# Reshaping a nanobody against TsaE

Look first at a glutamate, set between a histidine and a tyrosine on a beta strand. It belongs to our target, the tRNA threonylcarbamoyladenosine biosynthesis protein TsaE from Gemmatimonadota. Every complex we examine is a computer model, and every binding outcome is a prediction drawn from such models.

The target: MTEGELRDWGRRFGRSAHAPLLVTIAGELGAGKTTLVQALCAGYGVTEEVTSPTFALVHEYQAPRSPVHHLDLYRLERPDQLDEIGWDELVSARAVVLVEWPERAGDRLPAGHVTLSLQHLPDDPGRRLLYAGWHP

The starting nanobody: QVQLVESGGGLVQPGRSLRLSCAASGYSISGYILAWYRQAPGKQRELVASISTGGSANYADSVKGRFTISRDNGKNTVYLQMNSLKPEDTAVYYCNVRFSRYWGQGTQVTVSS

Predicted complex (target, then binder):
């Protein structure tokens, strides 16, 4: 999947999305997670600039159907720190919730979410593998 | 490093008004939900008001109609206008970035005859 194909996929996904929805986005640094989030937000109707949030800060974007909450758990040290930021309220919000680096949450991810994973292709730096699934 | 600094607290008589300010540094507030909390002696910290990035505000029932939260992204500041103050509003007021660990140090509001 090229960057252009990834953007097209993300836009189509966002266009069909309905709140409440939790989406996790996994992948190494530079795998295209921010590009995918930007495309998803654009498809969902976000017109603001979409950038990765800083450690444990939740960006909010406005969109016609609901807000979008965007967070990045890269610098989360322990899953219990999620209680300090009101994690349970956040992930149950009537919104689209986008979580980068979801593995840092451990068992704290609620049931019923979309899992997206991006991987580099070793032999083609212009392409990624996108895995998409449902976590019951 | 994210910092929030509250100001504008003080001692006032019932029925009067105060305006609290919270200046943020180290990041732009434009992408975040901002809130005011308060904590009275011997009580738990409670949410007073919050304001979305689009300017939509929510209030605790005890302050609805009397308090107004607002934001000025250009000044990187959030405000709480407190009108018709009552003794039960006496507390330390804290500014917070919602869903974060970032809190101000608080500003005391005392409403007393």
């Amino acid at each position: 999947m090229t960057e252009g194909e990834l953007r097209d996929w993300g836009r189509r996904f966002g266009r069909s999305a309905h709140a409440p929805l939790l989406v996790t986005i996994a992948g190494e640094l530079g795998a295209g997670k921010t590009t995918l989030v930007q495309a998803l937000c654009a498809g969902y109707g976000v017109t603001e600039e979409v950038t990765s949030p800083t450690f444990a800060l939740v960006h909010e974007y406005q969109a016609p159907r609901s807000p979008v909450h965007h967070l990045d758990l890269y610098r989360l040290e322990r899953p219990d720190q999620l209680d300090e930021i009101g994690w349970d309220e956040l992930v149950s919000a009537r919104a689209v919730v986008l979580v980068e680096w979801p593995e840092r949450a451990g068992d704290r991810l609620p049931a019923g979410h979309v899992t997206l994973s991006l991987q580099h292709l070793p032999d083609d730096p212009g392409r990624r593998l996108l895995y998409a699934g449902w976590h019951p | 490093q994210v910092q929030l600094v509250e100001s504008g607290g003080g001692l006032v008589q019932p029925g009067r008004s105060l305006r609290l300010s919270c200046a943020a540094s180290g990041y732009s507030i434009s992408g975040y939900i901002l809130a005011w909390y308060r904590q009275a002696p011997g009580k738990q910290r409670e949410l007073v008001a919050s304001i979305s990035t689009g300017g939509s505000a929510n209030y605790a029932d005890s302050v609805k109609g009397r308090f107004t939260i607002s934001r000025d992204n250009g000044k990187n500041t959030v405000y709480l206008q407190m009108n018709s103050l009552k003794p039960e509003d006496t507390a330390v007021y804290y500014c917070n970035v919602r869903f974060s660990r970032y809190w101000g140090q608080g500003t005391q509001v005392t409403v007393s005859s």

Numbering runs sequentially along each chain, without an antibody scheme. Our glutamate is target E60, which nanobody G31, I33 and T53 all contact. Nearby, the nanobody's CDR3 loop reaches target V58 and the helical residues E84, E89 and L90. Each mutant is built on and compared with the reference, the best design so far.

## 1. I33Y

With I33Y, predicted affinity is far lower. The CDR1 isoleucine rests against target E60, whereas the tyrosine mutant has no reliable pose. A large ring may not fit there.

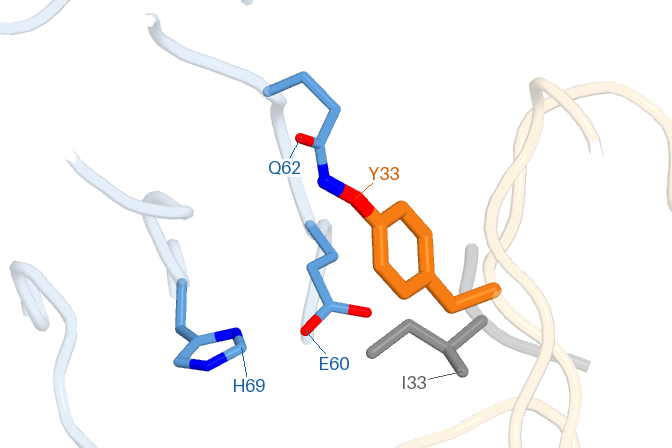
I33Y near target E60, Q62 and H69, with the old side chain gray, the new one orange and target residues blue. Here and below, any dashes link polar atoms that lie close in one sampled model; the text counts only contacts that most of the models share.

## 2. I33L/G54I

The pair I33L/G54I lowers predicted affinity. In the reference, I33 leans on target E60 and G54, in CDR2, grazes target Q62. The mutant cannot be placed confidently, and either the altered branching at 33 or the bulk at 54 could be responsible.

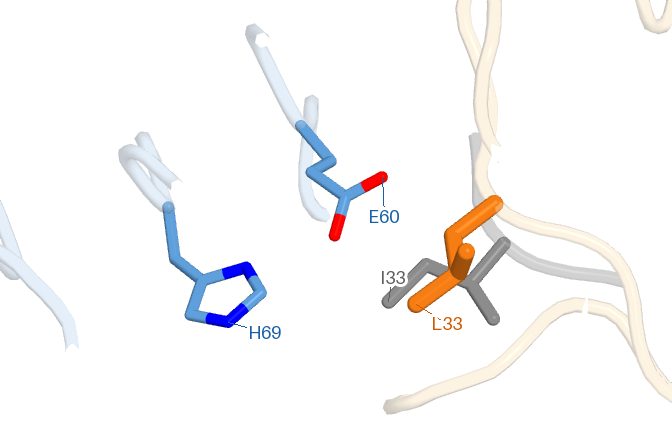
I33L beside target E60 and H69.

## 3. S100G

For S100G, predicted affinity comes out much lower. This CDR3 serine only brushes target E84 and I85, so its contacts hardly explain why the mutant's pose becomes uncertain. Perhaps glycine makes the loop too flexible.

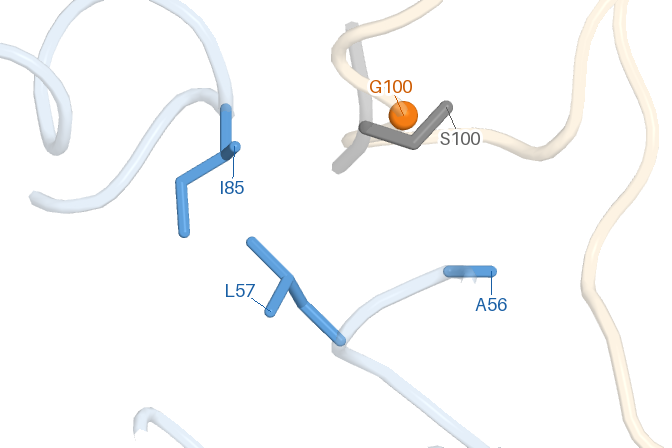
S100G with target A56, L57 and I85.

## 4. S100R/R101F

S100R/R101F gives far lower predicted affinity. No dependable pose emerges. Phenylalanine cannot reproduce the salt bridge from R101 to target E84, and arginine may crowd the space around 100. We cannot separate these effects.

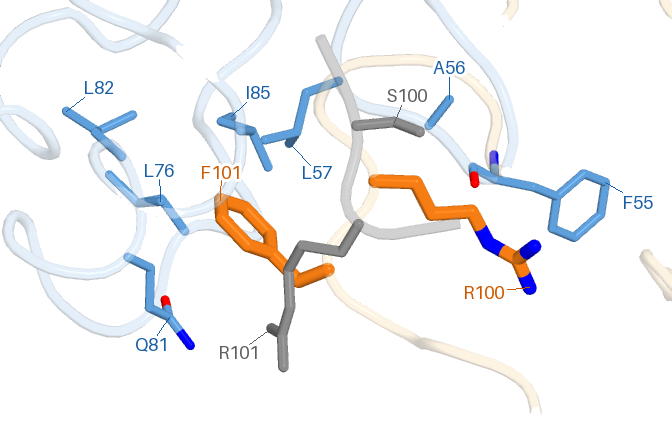
S100R/R101F among target F55, A56, L57, L76, Q81, L82 and I85.

## 5. Y27K/G31R

With Y27K/G31R in CDR1, predicted affinity is higher. Y27 has no consistent contact, while K27 lies against target L57. R31 keeps the glycine's backbone hydrogen bond to target E60, and adds packing on H59 and a salt bridge to E48. Long side chains seem to reach unused surface, though neither is tested alone. This mutant becomes the reference.

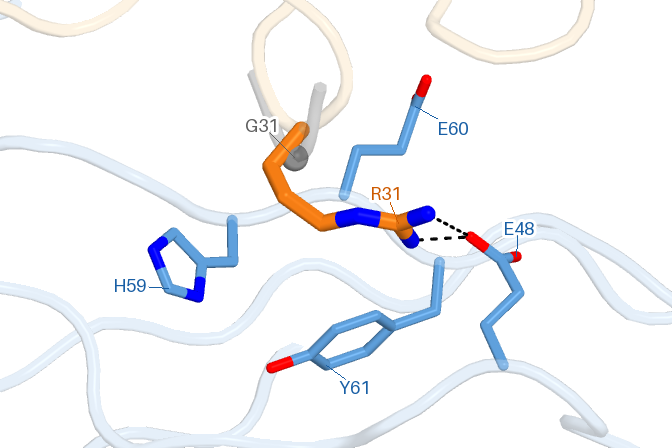
G31R with target E48, H59, E60 and Y61.

## 6. T53I

T53I sends predicted affinity far lower. The CDR2 threonine packs against target E60 and hydrogen-bonds to both E60 and Q62. Isoleucine is larger and has no hydroxyl, which plausibly explains why no trustworthy pose is found at this polar spot.

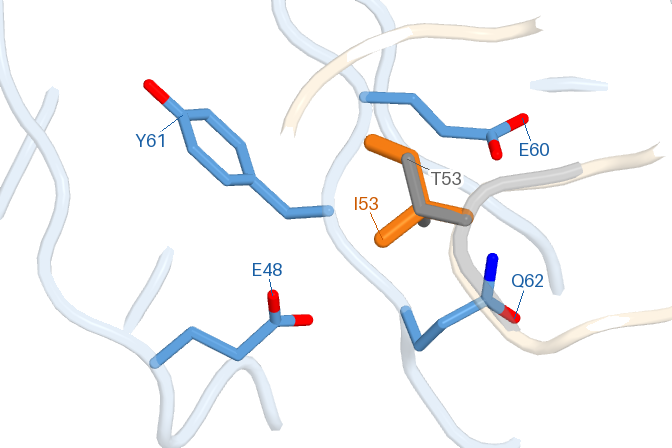
T53I laid onto the earlier design's pose, near target E48, E60, Y61 and Q62.

## 7. F99Y/S100R

Predicted affinity for F99Y/S100R is much lower. In the reference, F99 nestles against target V58, E89 and L90, while S100 skims A56, L57, E84 and I85. The mutant has no reliable placement. S100R has now appeared twice with this result, but never alone.

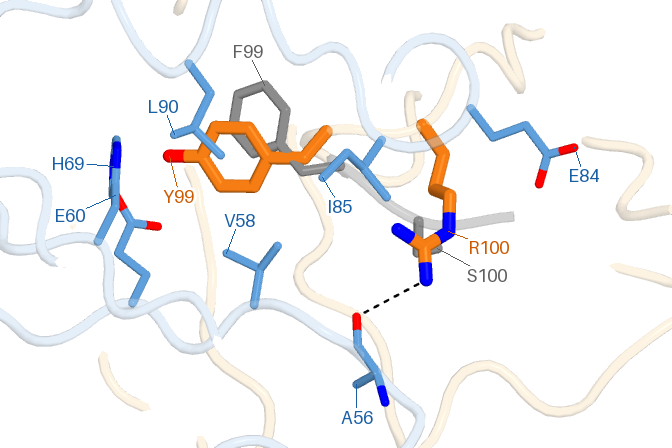
F99Y/S100R with target A56, V58, E60, H69, E84, I85 and L90.

## 8. Y32M/F99L

The combination Y32M/F99L has far lower predicted affinity. It removes the ring of Y32 from target L57, V58 and H59, and that of F99 from V58, E89 and L90. The resulting pose is uncertain, and either replacement could be the cause.

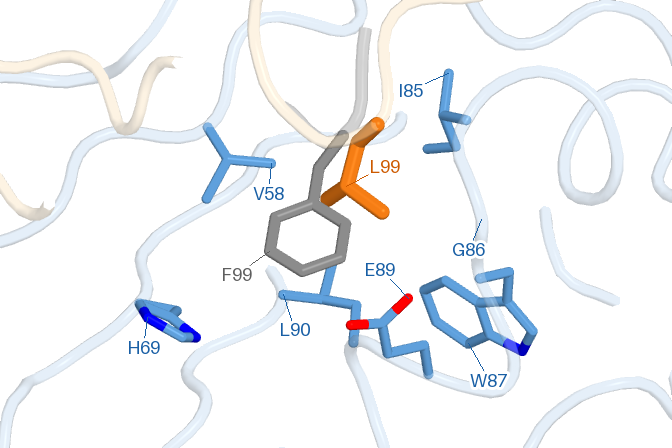
F99L laid onto the earlier design's pose, among target V58, H69, I85, G86, W87, E89 and L90.

## 9. Y32L

Y32L makes predicted affinity higher. Leucine touches target L57, V58 and H59 more lightly than tyrosine does, yet R31 now packs on target Y61 and T53 gains a hydrogen bond to the backbone of target E60. The smaller side chain may let the loops settle closer to the strand. We carry Y32L forward in the reference.

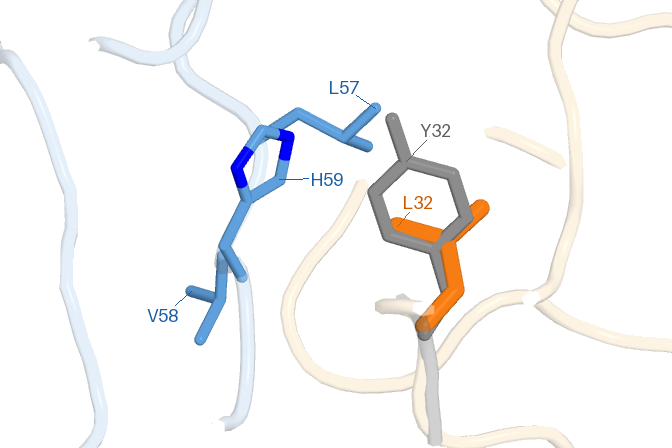
Y32L against target L57, V58 and H59.

## 10. L34M

After L34M, predicted affinity is essentially unchanged. Neither side chain at this CDR1 position makes lasting contact with the target, so a similar hydrophobic residue probably matters little. The reference keeps leucine.

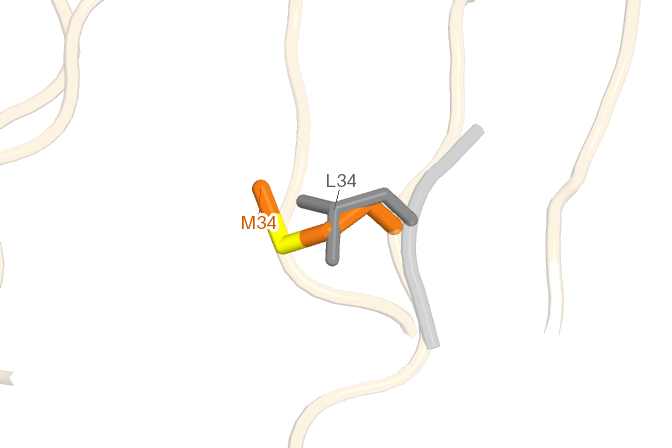
L34M, with no target residue close enough to be drawn.

## 11. S52V

With S52V in CDR2, predicted affinity is much lower. Serine and valine both just graze target E60 and Q62, so look at the other contacts. I33 loses its packing on target H69, R101 its packing on target E84, and T53 its bond to the E60 backbone. A branched, nonpolar side chain here apparently disturbs how the nanobody sits.

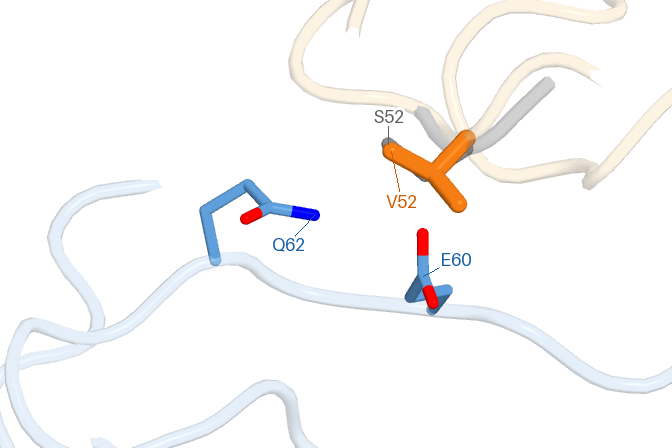
S52V beside target E60 and Q62.

## 12. F99Y

F99Y alone leaves predicted affinity about the same. Tyrosine preserves the packing on target V58, E89 and L90 and adds a hydrogen bond to E89, which may only repay the cost of taking its hydroxyl out of water. F99 stays. This result casts suspicion on S100R in mutant 7, although the reference has changed since.

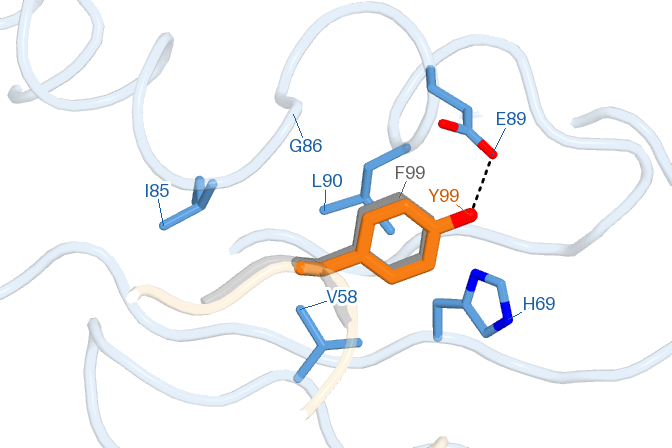
F99Y among target V58, H69, I85, G86, E89 and L90.

## 13. K27Y/S30R

Predicted affinity is higher for K27Y/S30R. K27 packs on target L57 and H59, while the restored tyrosine packs on L57 and hydrogen-bonds to H59. Neither residue at 30 holds a contact, though arginine might complement this acidic region from a distance. We cannot divide the credit, and both replacements enter the reference.

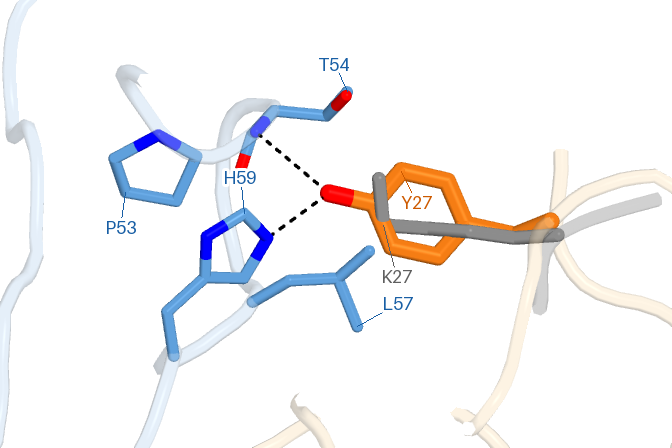
K27Y with target P53, T54, L57 and H59.

## 14. R31G/T53S

R31G/T53S brings lower predicted affinity. Serine retains the contacts that T53 makes with target E60 and Q62. Glycine keeps the backbone bond to E60 but gives up the packing of R31 on target H59 and Y61. That loss is the likelier cause, though it is not isolated.

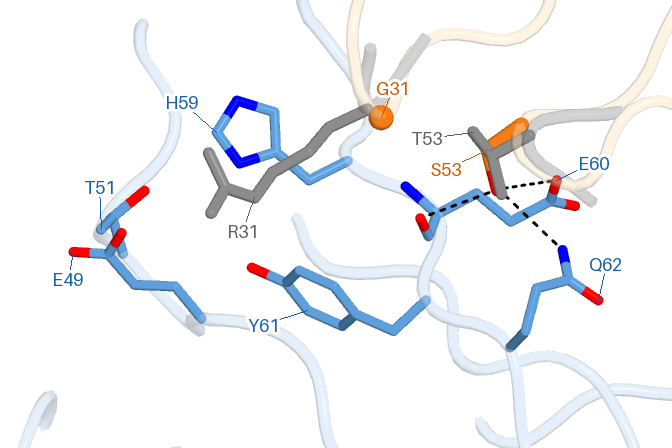
R31G/T53S with target E49, T51, H59, E60, Y61 and Q62.

## 15. F99Y/S100G

For F99Y/S100G, predicted affinity is lower. Y99 still lies on target V58, E89 and L90, without the hydrogen bond seen in mutant 12, and G100 loses the serine's faint touch on target L57. Earlier, F99Y alone made little difference and S100G alone was costly, so we suspect the glycine.

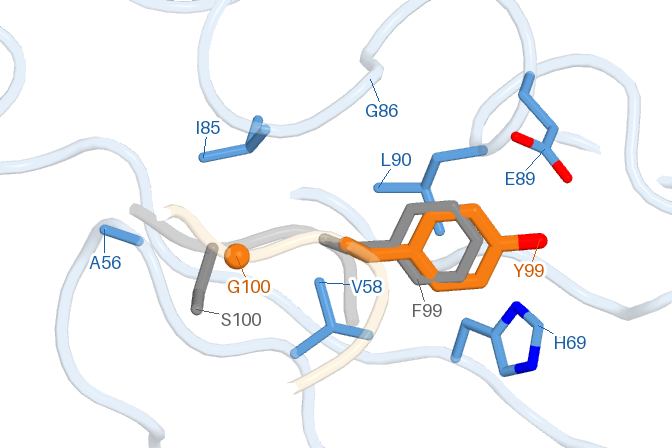
F99Y/S100G near target A56, V58, H69, I85, G86, E89 and L90.

## 16. S52N

S52N yields comparable predicted affinity. Asparagine packs against target E60, which serine only brushes. Set beside S52V, this suggests that polarity or shape matters more here than size alone. The reference keeps serine.

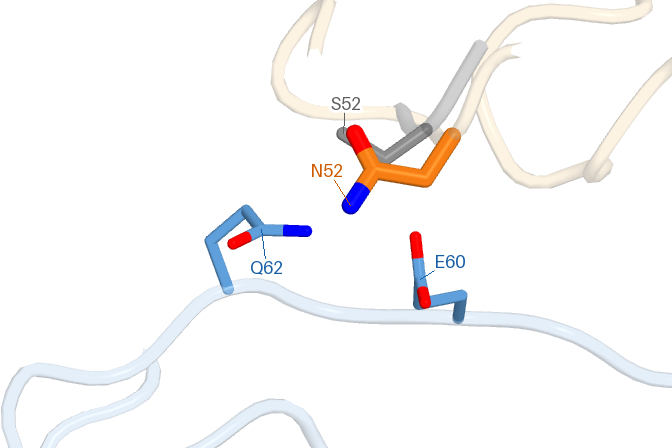
S52N beside target E60 and Q62.

## 17. R31H/F99W

With R31H/F99W, predicted affinity holds roughly level. H31 keeps the arginine's contacts with target H59, E60 and Y61, adding packing on E48 and a hydrogen bond to the E49 backbone. W99 keeps those of phenylalanine, extends to target H69 and G86, and hydrogen-bonds to E89. The extra contacts bring no predicted gain, perhaps because opposing effects cancel, and the reference stands.

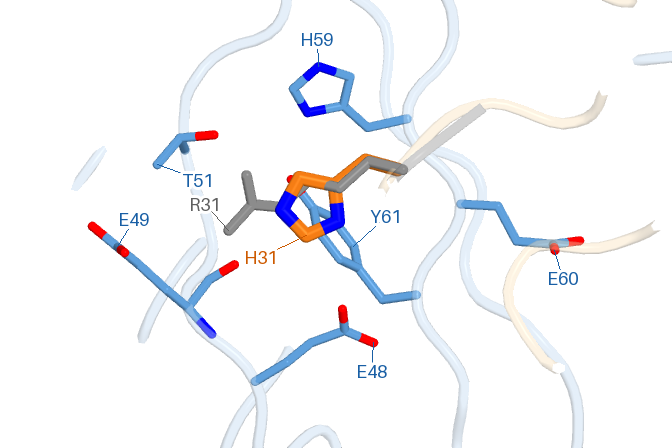
R31H with target E48, E49, T51, H59, E60 and Y61.

## 18. R98Y

R98Y leaves predicted affinity far lower. The CDR3 arginine forms a salt bridge with target E89, while tyrosine finds no stable contact. The nanobody shifts: V2 and Y27 come off target L57, and T53 loses its bond to the target E60 backbone. The charge pair seems to hold the whole pose in register.

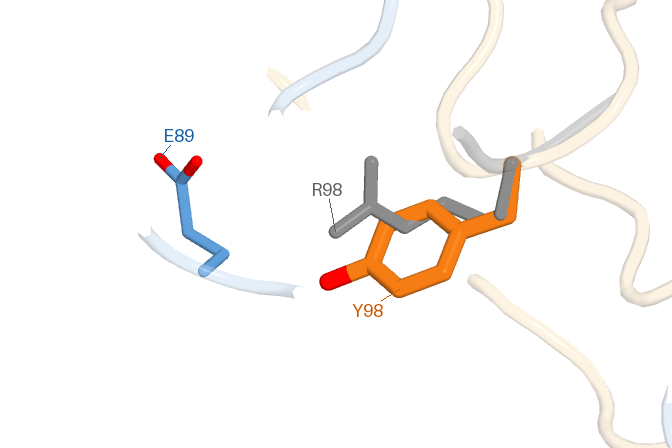
R98Y near target E89.

## The resulting design

The best design is mutant 13, which differs from the start by S30R/G31R/Y32L, with position 27 back at tyrosine. Its predicted affinity is far higher than the starting nanobody's, and its interface is modeled with confidence.

Its sequence: QVQLVESGGGLVQPGRSLRLSCAASGYSIRRLILAWYRQAPGKQRELVASISTGGSANYADSVKGRFTISRDNGKNTVYLQMNSLKPEDTAVYYCNVRFSRYWGQGTQVTVSS

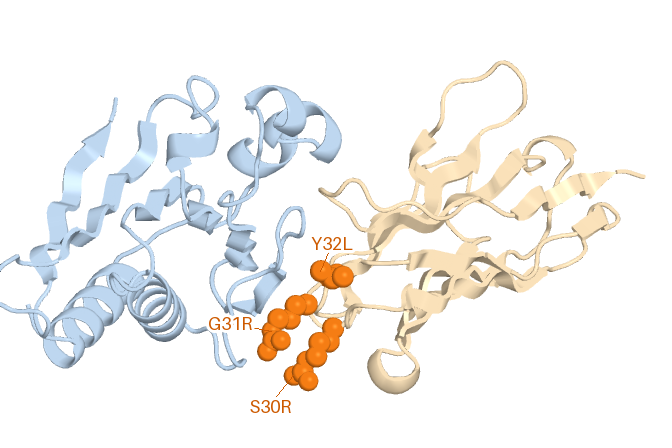
The final complex, with the target pale blue, the nanobody pale orange and side chains that differ from the start as orange spheres.

## What this target wants

Return to target E60. The predictions favor a nanobody that meets it with the backbone of residue 31, an isoleucine at 33, and a small hydroxyl-bearing residue at 53 that also reaches target Q62. A side chain at 31 long enough to cover target H59 and Y61, such as arginine, appears useful, as does a small polar neighbor at 52.

Around target L57, they favor leucine over tyrosine at nanobody position 32, accompanied by V2, Y27 and Y102. In CDR3, they favor arginine at 98 to pair with target E89, an aromatic ring at 99 against target V58 and L90, and serine at 100.

The replacements to avoid, by these predictions, are tyrosine at 33 or 98, valine at 52, isoleucine at 53 and glycine at 100. Arginine at 100 is also suspect, though it is seen only in combination.